Predicted interface of a nanobody on a MarR-family transcriptional regulator from Thermodesulfobacteriota

A lysine stands out at this site, because most of the charged side chains around it are acidic: a helix on one side of it is rich in glutamate and aspartate, and a phenylalanine lies a little further along the chain. The target is a transcriptional regulator of the MarR family, a group of DNA-binding proteins; the sequence used may be one domain of it. Both the structures and the outcomes described here were computed, and no assay was run.

Target sequence: MSFIMTESLAFIVYRTAMKLRTEMLRRLKPFGVTPEQWLVLDCLAEQDGVSQRELAGRTFKDNPATTRILDKLMALGLIRRDDNNTDRRAFFIVITDKGRDLRDRILPIAEEMNEDAGRGISVENKTRLFALMNHLQKNMDGQ

Starting nanobody sequence: DVQLVESGGGLVQPGGSLRLSCAASESIVSKYAMAWYRQGPGEQRELVAVIYLRGSTDYADSVKGRFTISRDNAKNMVYLLMSNLRPEDTAVYYCNRGFRSPWGQGTQVTVSS

Co-folded model of the target and the binder:
Amino acid sequence: MSFIMTESLAFIVYRTAMKLRTEMLRRLKPFGVTPEQWLVLDCLAEQDGVSQRELAGRTFKDNPATTRILDKLMALGLIRRDDNNTDRRAFFIVITDKGRDLRDRILPIAEEMNEDAGRGISVENKTRLFALMNHLQKNMDGQ
Amino acid sequence: DVQLVESGGGLVQPGGSLRLSCAASESIVSKYAMAWYRQGPGEQRELVAVIYLRGSTDYADSVKGRFTISRDNAKNMVYLLMSNLRPEDTAVYYCNRGFRSPWGQGTQVTVSS
């Protein structure tokens, strides 16, 4: 099938992200979480006890989508809301022990996928790709 | 949280060898692909060598056959053995698990006659 729209910068980046997501979903099937749920778990394992707004900013920059992901993760027992300090802070999202255990089991899967996705791409081109994607993202944060 | 301490740099003559070391403050070396980066004066930081979780390695073309990345998971250490050094290898060298903050201070390698 010809993908004439692959000549567009925005579309090739978008389609690439979709393909990577599809593959990650396949690898995550045994663990019962989506790539978006995994991203949230990984973010919290790196820095726990953050507000939902801060978490949305680090991941999807989309508050309704983040809320739905958090609701599912809470239903699975992988995260919880911390309401022990109510005066000065919104509720904070905290990863549970179950969440940390699951994240630790998935982490090597995610690392292996990154290795697979980059196979055959030179070290120089990986460096260039990272810089180009950051530049594109900064243009979208724009003005 | 994560601290990265690079060491082993110095002044060497062309053709010389150095072994760089990277100590991580947390058990990240066994959990992530680890890499060495370098930054010359006025240049952007660039990837030099990577060792993946499954043990495969990749190198920049300019260092292939001269540099070897390795790691010791038990000691939480990453190494870069550099041989047959050239003036163009002069840079500050950093280790990390990707282009992530924070970075260590790096270790200066200077190749000069």
């Amino acid at each position: 099938m010809s993908f004439i729209m692959t000549e567009s910068l925005a579309f090739i980046v978008y389609r690439t992200a979709m393909k990577l997501r599809t593959e990650m979903l396949r690898r995550l099937k045994p663990f019962g979480v989506t790539p978006e749920q995994w991203l949230v778990l990984d973010c919290l394992a790196e820095q726990d006890g953050v507000s939902q707004r801060e978490l949305a900013g680090r991941t999807f920059k989309d508050n309704p989508a983040t809320t739905r992901i958090l609701d599912k993760l809470m239903a699975l027992g992988l995260i919880r809301r911390d309401d022990n300090n109510t005066d000065r802070r919104a509720f904070f999202i905290v990863i549970t022990d179950k969440g940390r255990d699951l994240r630790d089991r998935i982490l090597p899967i995610a690392e292996e996928m990154n290795e697979d996705a980059g196979r055959g791409i030179s070290v120089e081109n990986k460096t260039r790709l990272f810089a180009l994607m950051n530049h594109l993202q900064k243009n979208m944060d724009g003005q | 949280d994560v601290q990265l301490v690079e060491s082993g740099g110095g002044l060497v003559q062309p053709g010389g060898s150095l072994r760089l070391s990277c100590a991580a403050s947390e058990s990240i070396v066994s959990k992530y692909a680890m890499a060495w980066y370098r930054q010359g004066p006025g240049e952007q930081r660039e990837l030099v060598a990577v060792i993946y979780l499954r043990g495969s390695t990749d190198y920049a073309d300019s260092v292939k056959g001269r540099f070897t990345i390795s790691r010791d998971n038990a000691k939480n250490m990453v190494y870069l053995l550099m041989s047959n050094l050239r003036p163009e290898d002069t840079a500050v060298y950093y280790c990390n698990r990707g282009f992530r903050s924070p970075w260590g201070q790096g270790t200066q390698v200077t190749v000069s006659s």

Residues were numbered sequentially along each chain, not by an antibody scheme. The lysine is K126 of the target, the acidic helix carries E111, E112, E115 and D116, and the phenylalanine is F130. In the starting model, the binder's CDR2 supplied Y52, R54, S56 and D58 to the acidic helix and K126. Its CDR1 lay near L107 and E111, R97 in CDR3 paired with E46, and F99 in CDR3 packed against F130.

Step 1 combined R54→Y in CDR2 with F99→R in CDR3. R54 had formed salt bridges with target E115 and D116 and a hydrogen bond to the backbone of E112, while F99 had packed on F130. Predicted binding was far weaker, and the starting design remained the incumbent. No dependable pose was obtained, so new contacts could not be read. Tyrosine carries no positive charge to pair with the acids, which may have contributed, but the two replacements were not separated.

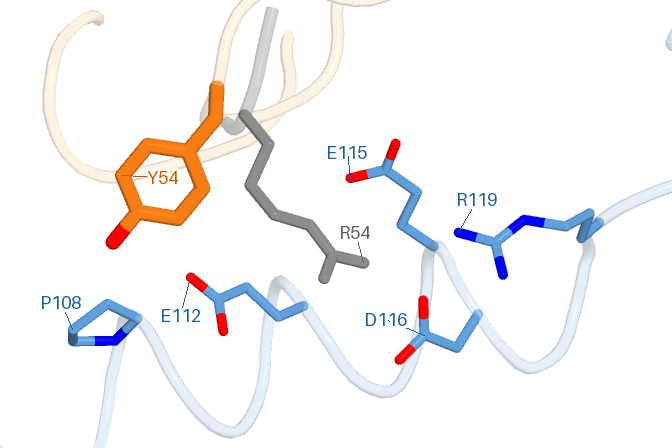
Close-up of R54→Y laid onto the earlier design's pose, with the old side chain in gray, the new one in orange and target residues P108, E112, E115, D116 and R119 in blue. Here and below, any dashes link polar atoms that lie close in one sampled model; the text follows the consensus of the predictions, so the two can differ.

Step 2 joined S56→R in CDR2 to F99→W in CDR3. S56 had made a hydrogen bond to target E115, and F99 had packed on F130. The pair was predicted to boost binding and became the incumbent. R56 now formed a salt bridge with E115, and W99 kept the packing on F130. A plausible reason is the added charge pairing at E115, though the share owed to each replacement is unknown.

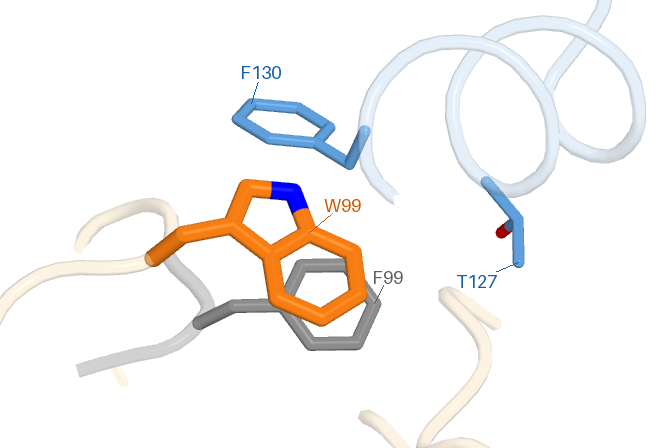
Close-up of F99→W with target residues T127 and F130.

Step 3 tested K31→A in CDR1 with Y52→F in CDR2. K31 had packed on target L107; Y52 had packed on E115 and hydrogen-bonded to K126. The computed result was a large loss of binding, and the incumbent stood. The model gave no reliable placement for either new residue. Phenylalanine lacks the hydroxyl of tyrosine, so losing the bond to K126 is one likely factor.

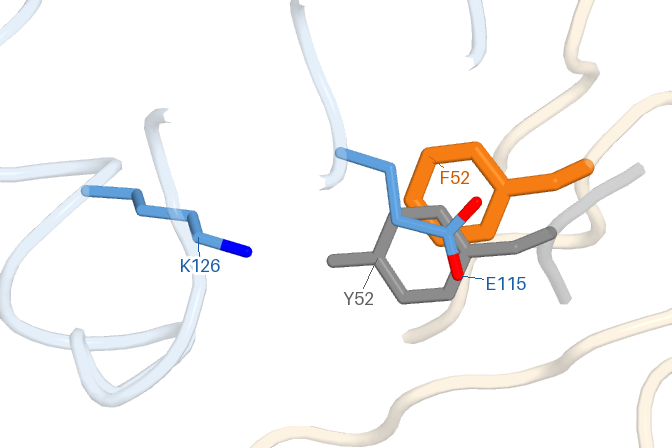
Close-up of Y52→F with target residues E115 and K126.

Step 4 paired Y32→I in CDR1 with R97→K in CDR3. Y32 had hydrogen-bonded to target E46 and R103 and packed on L107 and E111, and R97 had formed a salt bridge with E46 while sitting near the like-charged R103. Together they were predicted to diminish binding, so the incumbent was kept. I32 still packed on L107 and E111, and K97 still paired with E46, but the backbone hydrogen bond from binder L47 to T127 was gone. Isoleucine cannot form the polar contacts of tyrosine, which probably mattered.

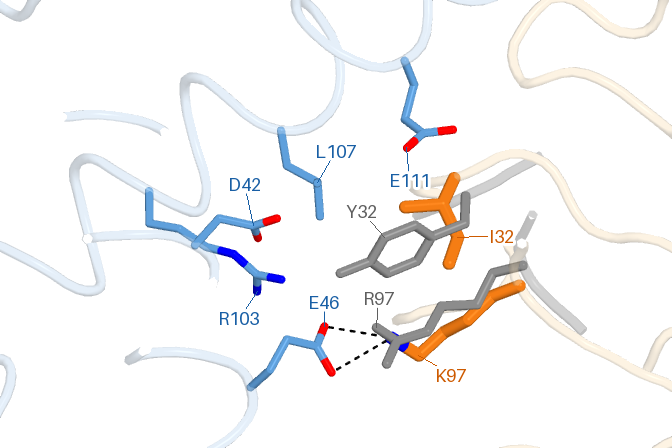
Close-up of Y32→I and R97→K with target residues D42, E46, R103, L107 and E111.

Step 5 brought K31→P in CDR1 together with Y59→F in CDR2. K31 had packed on target L107, and Y59 had only grazed V123. Predicted binding was weaker, and the design was not carried forward. P31 still packed on L107 and F59 still lay at the edge of V123. The L47 backbone bond to T127 was lost, as was the close approach of R97 to R103. These modest shifts do not clearly explain the result.

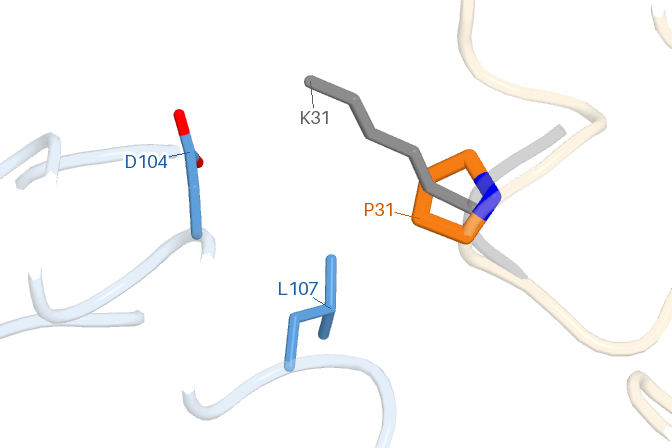
Close-up of K31→P with target residues D104 and L107.

Step 6 changed two CDR2 residues, Y52→Q and D58→R. Y52 had packed on target E115 and hydrogen-bonded to K126, with which D58 had formed a salt bridge. Binding was predicted to fall sharply, leaving the incumbent in place. No trustworthy pose emerged. Arginine at 58 would put a positive charge where a negative one had faced K126, a likely source of repulsion, though Y52→Q may also have contributed.

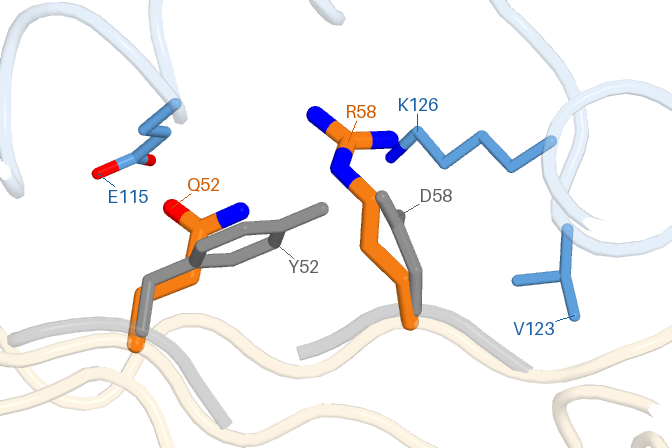
Close-up of D58→R and Y52→Q laid onto the earlier design's pose, with target residues E115, V123 and K126.

Step 7 returned to R54→Y, this time with Y59→W, also in CDR2. R54 had packed on target E112 and paired with E115 and D116; Y59 had made only marginal contact with V123. The prediction was again much weaker binding, and the incumbent was retained. The new side chains could not be placed with confidence. The missing positive charge at 54 remains a reasonable suspect, but the larger ring at 59 cannot be excluded.

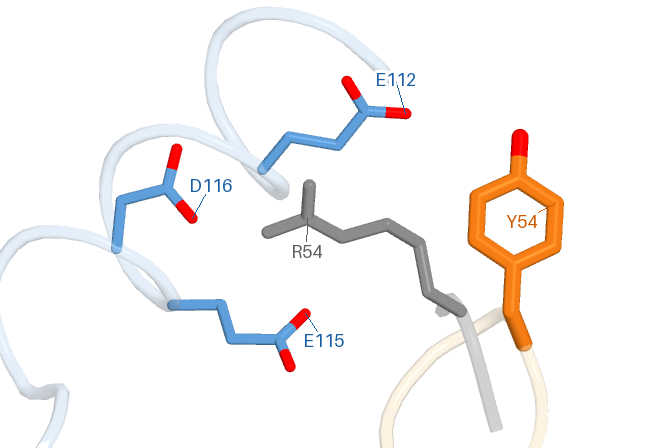
Close-up of R54→Y laid onto the earlier design's pose, with target residues E112, E115 and D116.

Step 8 applied Y52→R and R54→Q in CDR2. Y52 had contacted target E115 and K126, and R54 had bridged E115 and D116. This combination, too, was predicted to diminish binding greatly, and it was set aside. Once more there was no pose from which to read contacts. Glutamine is polar but uncharged, so it could not replace the salt bridges of R54, while an arginine at 52 would probably be repelled by K126.

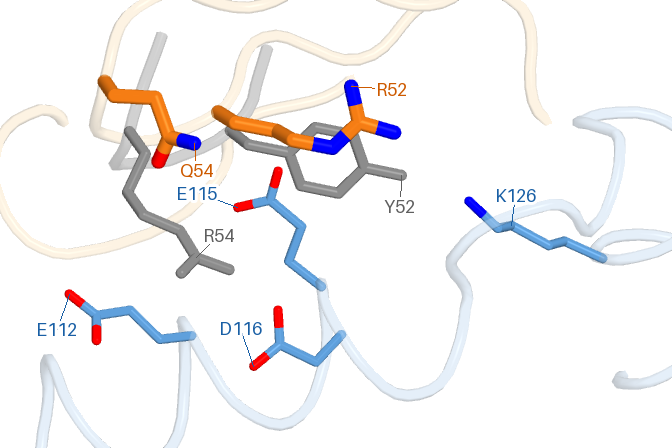
Close-up of R54→Q and Y52→R laid onto the earlier design's pose, with target residues E112, E115, D116 and K126.

Step 9 combined Y32→L in CDR1 with D58→I in CDR2. Y32 had hydrogen-bonded to target E46 and R103 and packed on L107 and E111; D58 had formed a salt bridge with K126. Predicted binding was far weaker, and the incumbent was unchanged. L32 kept the packing, and I58 packed on V123 and K126. K31 gained a salt bridge with D104, but the L47 backbone bond to T127 disappeared. The likely cost was polar and charged contact exchanged for greasy contact, at one position or both.

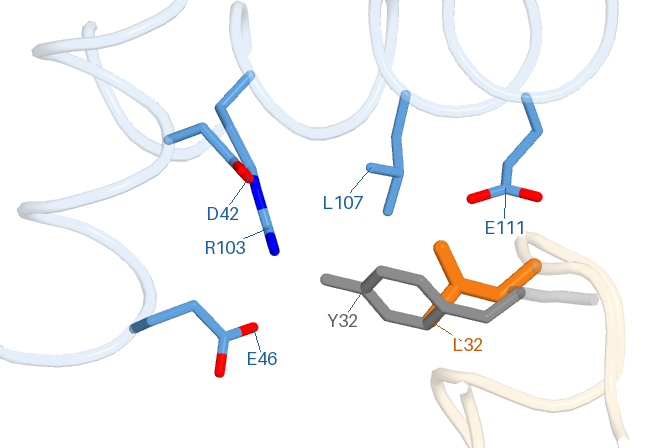
Close-up of Y32→L with target residues D42, E46, R103, L107 and E111.

Step 10 made A33→S in CDR1 and D58→E in CDR2. The backbone of A33 had hydrogen-bonded to target E111, and D58 had paired with K126. This pair was predicted to boost binding and became the new incumbent. S33 kept the backbone bond and added a side-chain hydrogen bond to E111, E58 preserved the salt bridge, and W99 now also packed on T127. The extra polar contact at E111 may have helped, but the two replacements were not tested apart.

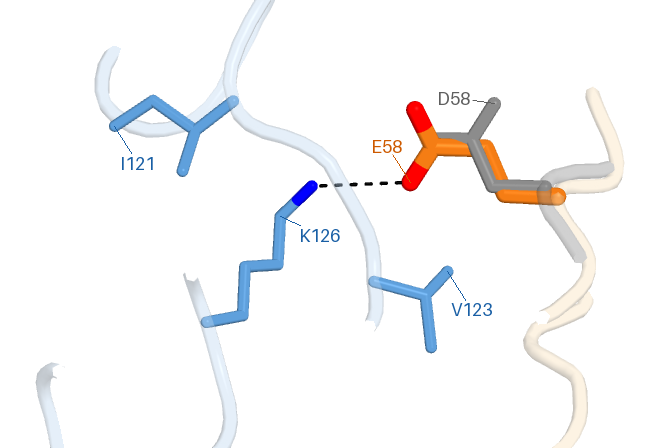
Close-up of D58→E with target residues I121, V123 and K126.

Step 11 put S33→D in CDR1 alongside Y59→N in CDR2. S33 had bonded to target E111 through both backbone and side chain, and Y59 had just reached V123. Predicted binding was essentially unchanged, and the incumbent was kept. D33 retained the backbone bond and packed on E111, but placed a like charge beside it; N59 stayed marginal. S62 gained a backbone bond to E124, while W99 lost T127. Gains and losses may have offset one another.

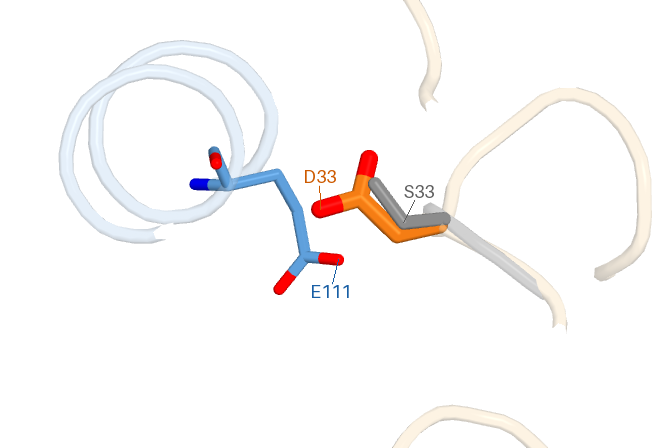
Close-up of S33→D with target residue E111.

Step 12 tried Y52→R again, with Y59→S, both in CDR2. Y52 had packed on target E115 and hydrogen-bonded to K126, and Y59 had lain at the fringe of V123. A large drop in binding was predicted, and the incumbent held. The pose was too uncertain to interpret. Repulsion between R52 and K126 is again a likely contributor.

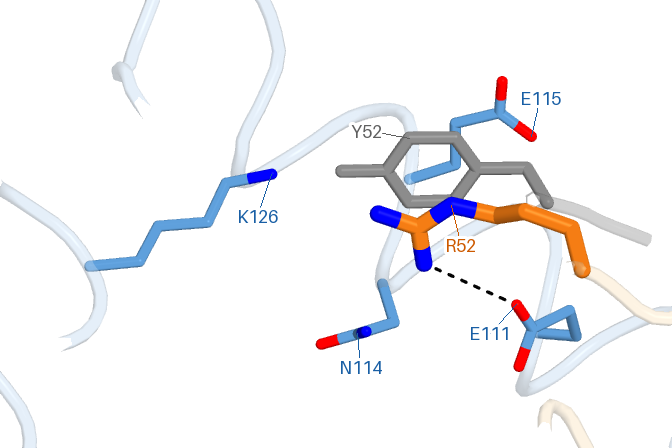
Close-up of Y52→R with target residues E111, N114, E115 and K126.

Step 13 reverted one earlier change, R56→S in CDR2, and added W99→I in CDR3. R56 had formed a salt bridge with target E115 while lying near the like-charged R119, and W99 had packed on T127 and F130. The model predicted much weaker binding, and the incumbent stayed. S56 made only a hydrogen bond to E115, and I99 scarcely reached F130. Contacts from Y32 to E111 and from L47 to K126 and T127 also vanished. Loss of the aromatic ring at 99 probably contributed, alongside the lost charge at 56.

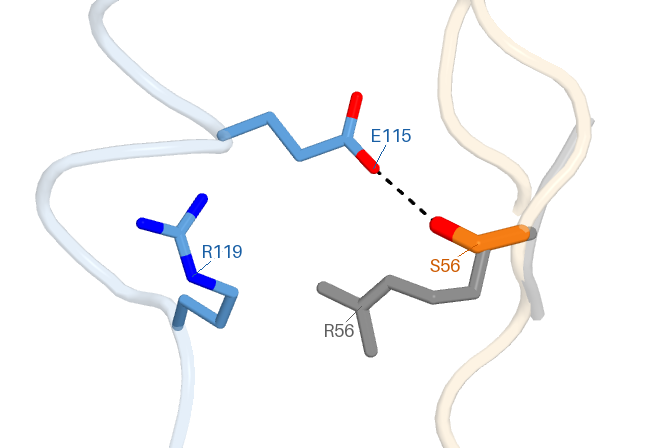
Close-up of R56→S with target residues E115 and R119.

Step 14 tested R56→E with Y59→F, both in CDR2. R56 had paired with target E115, and Y59 had touched V123 only lightly. The outcome was weaker predicted binding, with no change of incumbent. E56 now sat near the like-charged E115, although R54 gained packing there; F59 remained marginal. Reversing the charge opposite E115 is the likeliest cause.

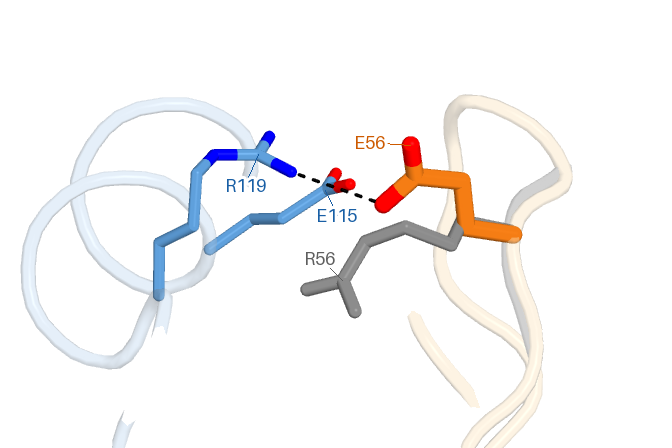
Close-up of R56→E with target residues E115 and R119.

Step 15 replaced neighbors in CDR3, G98→L and W99→Y. G98 had made no steady contact with the target, and W99 had packed on T127 and F130. Predicted binding was stronger, and the design became the incumbent. L98 came only just within reach of N114, while Y99 packed on N114 and F130. Y32 lost its packing on E111, and L47 lost its contacts with K126 and T127, so the listed contacts do not fully explain the gain. Y99 did keep an aromatic ring against F130.

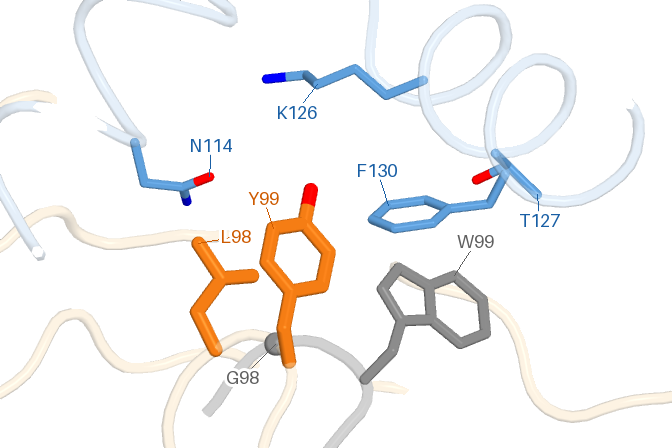
Close-up of W99→Y and G98→L with target residues N114, K126, T127 and F130.

The design from step 15 was the best overall, with predicted binding far stronger than that of the start. It carried A33→S, S56→R, D58→E, G98→L and F99→Y.

Final nanobody sequence: DVQLVESGGGLVQPGGSLRLSCAASESIVSKYSMAWYRQGPGEQRELVAVIYLRGRTEYADSVKGRFTISRDNAKNMVYLLMSNLRPEDTAVYYCNRLYRSPWGQGTQVTVSS

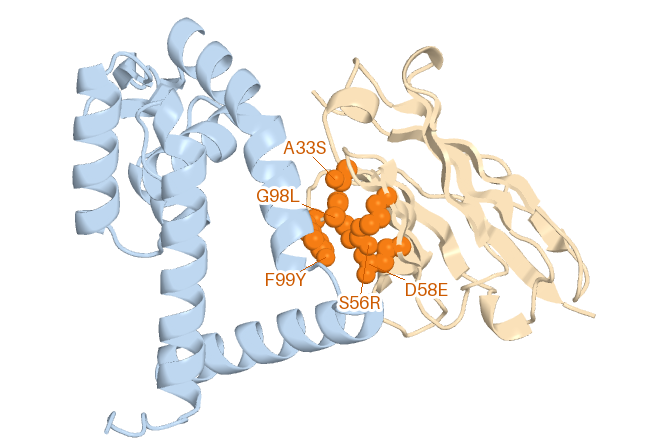
The whole final complex, with the target in pale blue, the binder in pale orange and the side chains that differ from the start as orange spheres.

Taken together, the predictions favor a binder that matches the site's charges. Facing E112, E115 and D116, position 54 should keep its arginine; tyrosine and glutamine both came with large predicted losses, though always beside another replacement. Position 56 also favors arginine, opposite E115, over serine or glutamate. Near K126, position 58 needs an acid, with glutamate at least tolerated, and arginine or isoleucine are best avoided. Position 52 favors tyrosine, since phenylalanine, glutamine and arginine all appeared in much weaker designs. Position 99 favors an aromatic ring against F130, and tyrosine and tryptophan both appeared in improved designs. Tyrosine at 32 looks preferable to isoleucine or leucine, and a small polar serine suits position 33 beside E111. Position 59 touches little, and its effect was never isolated. Because every step changed two residues, these preferences are best treated as well-founded guesses, strongest where several different partners gave the same result.